The target is a bacterial cupin.

Target sequence: MKKISVLALGETVFTKLDSRTFLPAMEGVGAAPVVGDFTKGAHGTLIRLDAGVRLPLHHYTAPLTGIVISGAVAHPVPGNAKTNDTLGPGDVFSFAKDEPHETNNMSDDEPALFFIFQDSPWVFELD

Starting nanobody (VHH), numbered sequentially along the chain: QVQLVESGGGLVQAGGSLRLSCAASGRTDSILGMGWFRQAPGKERDIVAAIYRSGGSTYYADSVKGRFTISRDNAKNTVYLQMNSLKPEDTAVYYCNAPSPKRPPFFFADSWGQGTQVTVSS

The predicted pose of the binder on its target:
Amino acid sequence: MKKISVLALGETVFTKLDSRTFLPAMEGVGAAPVVGDFTKGAHGTLIRLDAGVRLPLHHYTAPLTGIVISGAVAHPVPGNAKTNDTLGPGDVFSFAKDEPHETNNMSDDEPALFFIFQDSPWVFELD
Amino acid sequence: QVQLVESGGGLVQAGGSLRLSCAASGRTDSILGMGWFRQAPGKERDIVAAIYRSGGSTYYADSVKGRFTISRDNAKNTVYLQMNSLKPEDTAVYYCNAPSPKRPPFFFADSWGQGTQVTVSS
Repeated sequence: MKKISVLALGETVFTKLDSRTFLPAMEGVGAAPVVGDFTKGAHGTLIRLDAGVRLPLHHYTAPLTGIVISGAVAHPVPGNAKTNDTLGPGDVFSFAKDEPHETNNMSDDEPALFFIFQDSPWVFELD
Repeated sequence: QVQLVESGGGLVQAGGSLRLSCAASGRTDSILGMGWFRQAPGKERDIVAAIYRSGGSTYYADSVKGRFTISRDNAKNTVYLQMNSLKPEDTAVYYCNAPSPKRPPFFFADSWGQGTQVTVSS
């Protein structure tokens, strides 16, 4: 990848959402780098889910924290009813390493956008 | 595993066209999609286009939108990249890959072809 990150450490730089390129992560899922390189190490990355997207059970290979920017998202963890709630802008979620969960855009009409942070590469596997 | 073989590269003048093929063999039932990347000398490998197996949705890099078209023939486990209106900056080795459930994103896919050279002269 030519440049995966749009923010350089130690520089004052502002960028607009509409300048983001969302790279294909999975069908219906785009990933736009913000800081760091999500293929190599610590990163902050915007994730876009197309309307109506339902992702099968998957897990991250490292802990992950995220915050919803727009839209409505749910991340059900099997056996944990508290995780069935729909999250909206400003709501935060986190996953332990290897925690199986779904990820669903709860709107059939609008994309959902959330920011994720990890101190390791963004690697996930389908279960 | 899956084996991938690219073909169709060559030398072409600017404005010309080429069609690349990526044929997959082996355990192709687990492939989530197929993608094309390119690597120019001294540069990192960049995604060019991708097509997903299920719904057939596609991705194109901004630099190729409107000029390149990705398509598939599921019966042959083959993906094509039609490249029109070629420019010297399209010169690169073109690689295909095939993500799977253990590495779903195209950037982390384990299965890559050996590459096919495309050279666009001015």

All structures and binding outcomes here are computed predictions, not measurements.

## Mutant 1: G55S

Gly55, in the binder's CDR2, hydrogen bonds to target Glu27 through its backbone. The serine mutant scores above the starting design and becomes the baseline. Ser55 bonds to Glu27 through its side chain, and the gain probably comes from giving that carboxylate a hydroxyl partner.

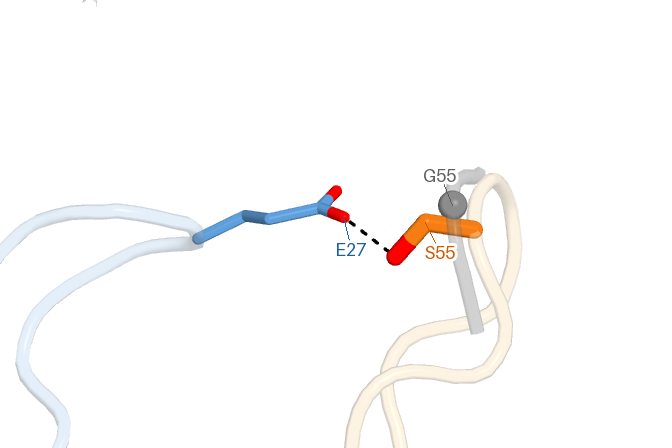
G55S beside target Glu27, with the old side chain gray, the new one orange and the target blue. Dashes in these pictures mark polar contacts in a single prediction; the text goes by what most predictions agree on, which may be fewer bonds.

## Mutant 2: S57P, Y59I, F106W, F107R

Binder Ser57 grazes target Glu27, Tyr59 and Phe106 rest on target Pro24, and Phe107 contacts target Leu23, Ala25, Phe38 and Trp122. This set scores far below the baseline. No reliable pose emerges. Putting a charged arginine into a hydrophobic patch is a plausible cause, but that mutation is not isolated.

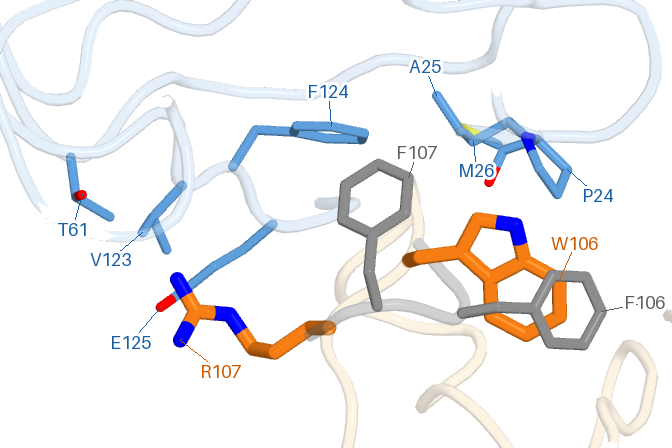
F106W and F107R overlaid on the earlier pose, near target Pro24 to Met26 and Val123 to Glu125.

## Mutant 3: Y59G

Glycine removes the binder's Tyr59 ring from target Pro24. The mutant scores far below the baseline. Gly59 only skims the target, the pose shifts, and CDR3 loses a backbone bond to target Leu126 and a salt bridge to target Glu125. The ring apparently helps position the whole binder.

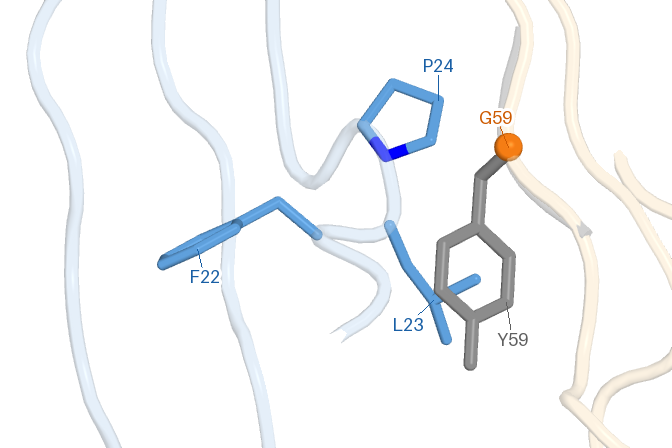
Y59G with the old binder overlaid on the new pose, near target Phe22, Leu23 and Pro24.

## Mutant 4: K102R

Lys102, in the binder's CDR3, lies against target Glu125 and forms a salt bridge with it. Arginine scores about level with the baseline and is not kept. Arg102 only brushes target Phe124 and Glu125, suggesting that this particular salt bridge is dispensable.

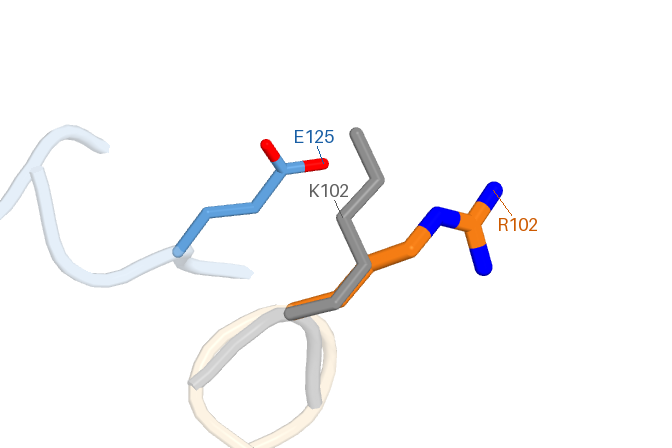
K102R beside target Glu125.

## Mutant 5: L32A

The binder's CDR1 residue Leu32 leans on target Leu126. With alanine there, the design scores far below the baseline. Ala32 makes no lasting contact, and CDR3 rearranges: the backbone bond to target Leu126 passes from binder Pro101 to Lys102. Reduced hydrophobic cover for Leu126 may explain the drop in this background.

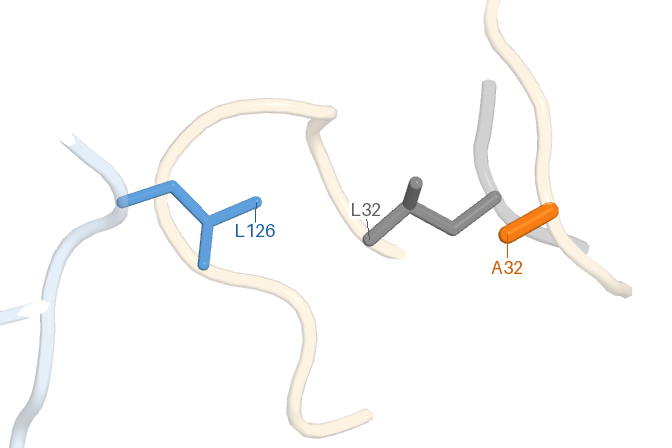
L32A beside target Leu126.

## Mutant 6: L32F, S57R, K102E, F106I

The original binder residues touch target Leu126, Glu27 (lightly), Glu125 and Pro24, respectively. Together the mutations score far below the baseline. Phe32 still meets target Leu126, Arg57 pairs with target Asp50, and Glu102 and Ile106 form backbone bonds to the target. Placing an acid beside target Glu125 may outweigh those gains, though any of the mutations could contribute.

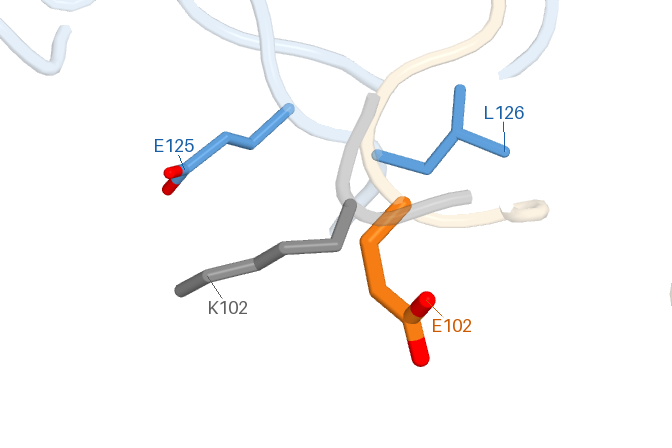
K102E near target Glu125 and Leu126.

## Mutant 7: L32A, Y52W, P105N, F108Q

Binder Leu32 touches target Leu126, while Tyr52 contacts target Met26 and Glu27 and bonds to the Met26 backbone. In CDR3, Pro105 meets target Ala25 and Phe124, and Phe108 meets target Phe38, Thr39, Trp122 and Val123. The combination scores above the baseline, and all four mutations carry forward.

Trp52 spreads across target Pro24 through Glu27, Asn105 stays against target Ala25, and Gln108 touches target Val123 and bonds to the neighboring Phe124 backbone. Ala32 again loses contact. Since L32A alone is very costly, the other mutations presumably compensate, perhaps through the broader indole ring and the new backbone bond.

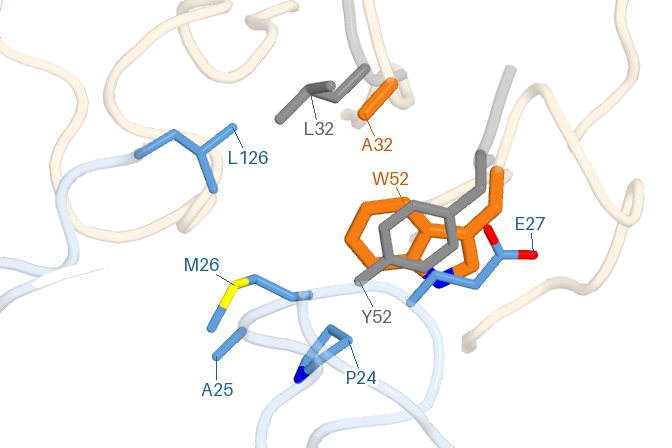
Y52W and L32A with target Pro24 to Glu27 and Leu126.

## Mutant 8: P101Q

In the new baseline, binder Pro101 only grazes target Leu126. Glutamine scores about the same, so proline stays. Gln101 is just as peripheral, which probably explains the tolerance despite a few contacts lost elsewhere.

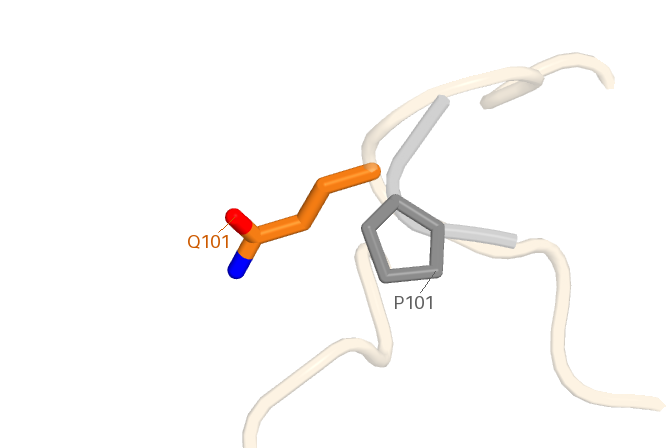
P101Q, with no target residue close enough to draw.

## Mutant 9: K102R

Binder Lys102 now rests on target Glu125 and bonds backbone to backbone with target Leu126. Arginine again scores level with the baseline and is dropped. It preserves both contacts, as one might expect from a similar side chain and a bond made by the main chain.

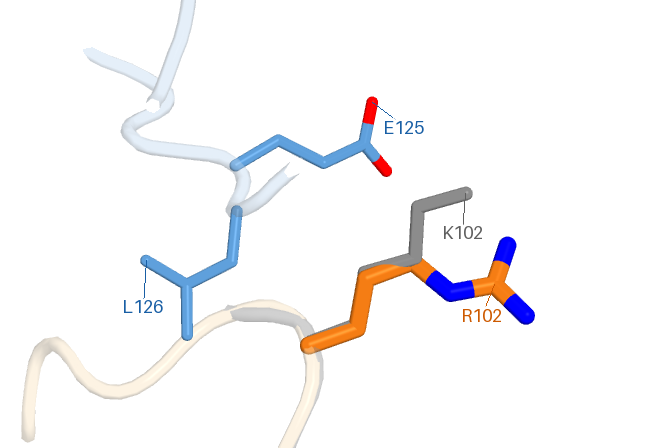
K102R with target Glu125 and Leu126.

## Mutant 10: S55A, N105A, F106G, Q108G

Binder Ser55 bonds to target Glu27, Asn105 and Phe106 engage target Ala25, and Gln108 holds target Val123 and Phe124. Trimmed at all four sites, the design scores far below the baseline. Ala55 keeps only its backbone bond, Ala105 hardly reaches the target, and neither glycine holds a steady contact. Lost surface and a floppier CDR3 are both likely costs.

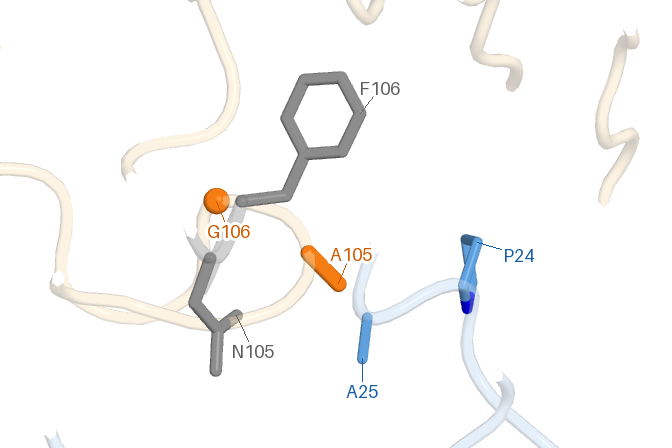
N105A and F106G with the old binder overlaid on the new pose, near target Pro24 and Ala25.

## Mutant 11: W52F, S54Y, Y59V, P104L

Binder Trp52 covers target Pro24 through Glu27, Ser54 skims target Glu27, Tyr59 sits on target Pro24, and Pro104 nestles among target Met26, Phe124 and Leu126. The result scores far below the baseline. Phe52 no longer reaches target Pro24 or Ala25, Leu104 loses target Phe124, and Tyr54 finds no stable partner, although Val59 retains target Pro24. Thinner hydrophobic packing overall is the likely problem.

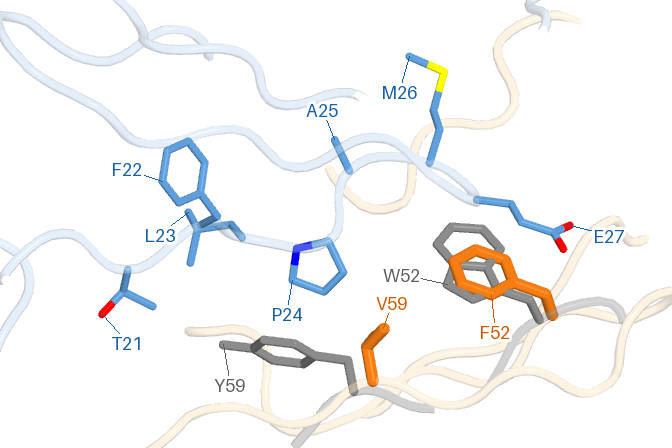
W52F and Y59V along target Thr21 to Glu27.

## Mutant 12: W52R

Here only binder Trp52, lying across target Pro24 through Glu27, changes. Arginine scores below the baseline. It touches target Met26 and bonds to the backbone of target Ala25, but covers less of the segment, and binder Ser55 loses its backbone bond to target Glu27. Broad ring contact seems more valuable here than an added hydrogen bond.

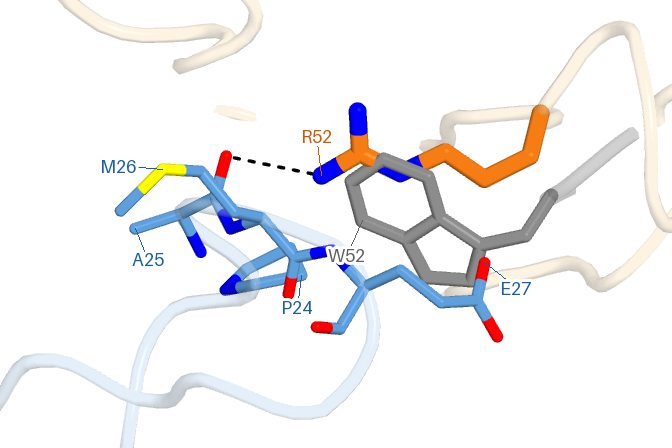
W52R against target Pro24 to Glu27.

## Mutant 13: S54K, K102H, R103F, Q108M

Binder Ser54 is near target Glu27, Lys102 contacts target Glu125 and Leu126, Arg103 forms a salt bridge with that same glutamate, and Gln108 bonds to the backbone of target Phe124. This mutant scores below the baseline. Lys54 stays marginal and His102 keeps its backbone bond. Phe103 touches target Glu125 without a matching charge, and Met108 moves to target Thr39. Losing the salt bridge and the glutamine's bond probably contributes.

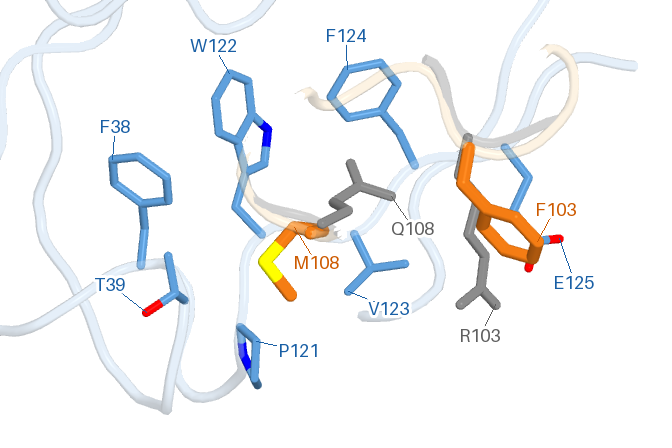
R103F and Q108M near target Phe38, Thr39 and Pro121 to Glu125.

## Mutant 14: S54N, S55E, P101G, Q108Y

Binder Ser54 and Ser55 face target Glu27, Pro101 brushes target Leu126, and Gln108 engages target Val123 and Phe124. The set scores below the baseline. Asn54 bonds to target Glu27, but Glu55 brings a like charge close to it. Gly101 remains peripheral, and Tyr108 bonds to the backbone of target Phe38 and Trp122 instead of Phe124. These mixed changes do not single out a cause.

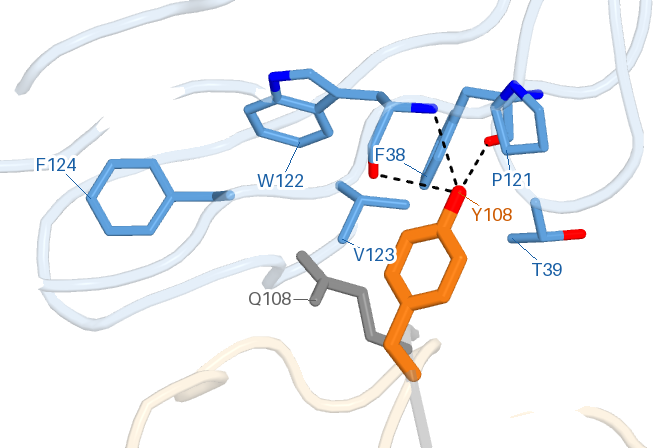
Q108Y among target Phe38, Thr39 and Pro121 to Phe124.

## Mutant 15: S54G

Binder Ser54 makes only glancing contact with target Glu27. Glycine scores on a par with the baseline and is not adopted. Its contact is equally faint, so the serine hydroxyl probably adds little.

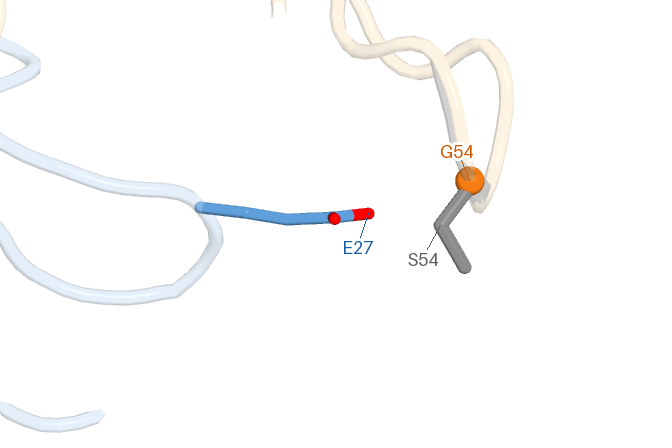
S54G near target Glu27.

## Mutant 16: S57D

Binder Ser57 also sits at the edge of target Glu27. The aspartate mutant scores neither clearly above nor below the baseline, and serine stays. Asp57 has no persistent target contact, which may spare it from repulsion.

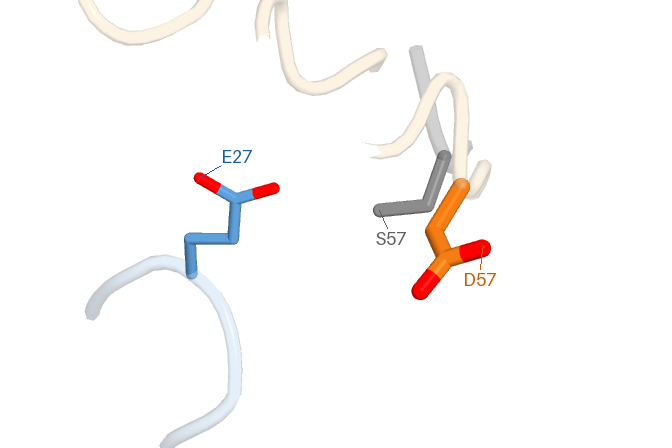
S57D near target Glu27.

## Mutant 17: S55E

Binder Ser55 bonds to target Glu27 through both backbone and side chain. Glutamate scores about even with the baseline and is not retained. Glu55 largely lets go, while binder Ser54 and Ser57 form hydrogen bonds to target Glu27, apparently covering the loss. This also suggests that S55E alone does not explain mutant 14.

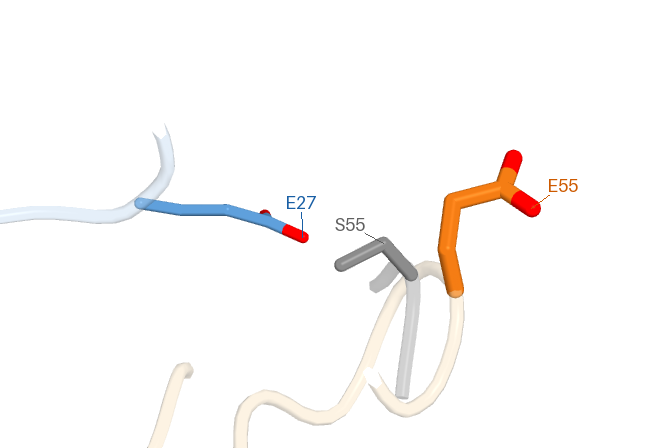
S55E beside target Glu27.

## Mutant 18: F106L

Binder Phe106 pairs with target Ala25 through a main-chain hydrogen bond. Leucine scores above the baseline and is kept. The bond persists, and binder Ala50 now contacts target Pro24. The smaller side chain may let the surfaces settle closer together.

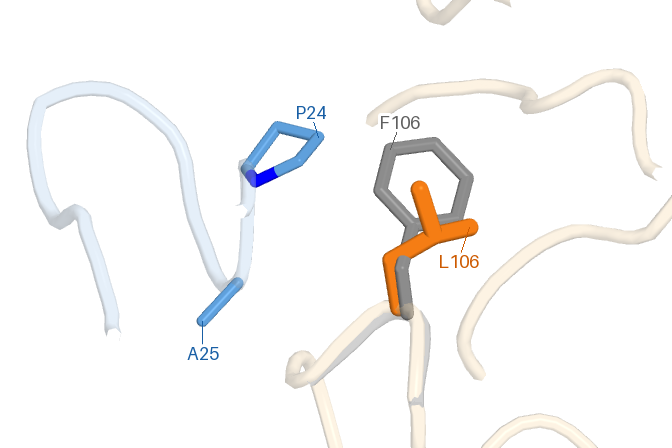
F106L beside target Pro24 and Ala25.

## What this target wants

The best design carries L32A, Y52W, G55S, P105N, F106L and F108Q. It scores far above the start, with a confidently predicted interface.

Final sequence: QVQLVESGGGLVQAGGSLRLSCAASGRTDSIAGMGWFRQAPGKERDIVAAIWRSSGSTYYADSVKGRFTISRDNAKNTVYLQMNSLKPEDTAVYYCNAPSPKRPNLFQADSWGQGTQVTVSS

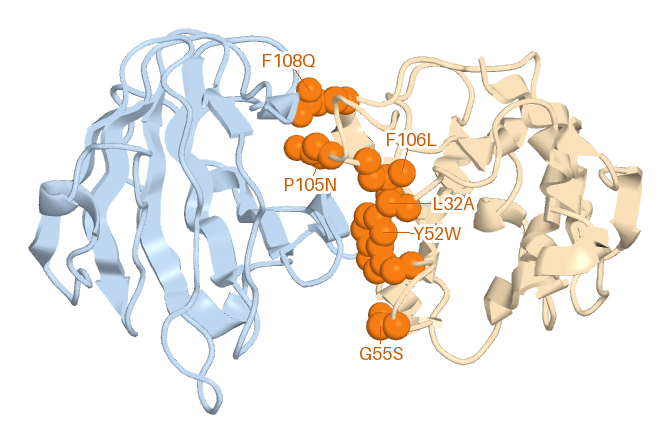
The final complex, with the target pale blue, the binder pale orange and the mutated side chains as orange spheres.

The predictions favor a binder that spans two target segments, Leu23 to Glu27 and Val123 to Leu126, with hydrophobic packing and backbone hydrogen bonds. In CDR2, that means a broad aromatic Trp52, the Tyr59 ring on target Pro24, and a hydroxyl such as Ser55 for target Glu27.

In CDR3, they favor leucine over phenylalanine at 106, with the backbones of 102 and 106 bonded to target Leu126 and Ala25. The best model also has compact Pro104 between the segments, hydrophobic Phe107 against target Leu23 and Phe38, positive Arg103 at target Glu125, and polar Gln108 at the target backbone. Those four positions change only in combinations, so their individual preferences are less certain.

Binder positions 54, 57, 101 and 102 tolerate the single mutations tried. The predictions argue against stripping the ring from 59, putting arginine at 52, or shortening Leu32 without accompanying changes. More tentatively, they disfavor a charge at 107, an acid at 102, and glycines at 106 and 108.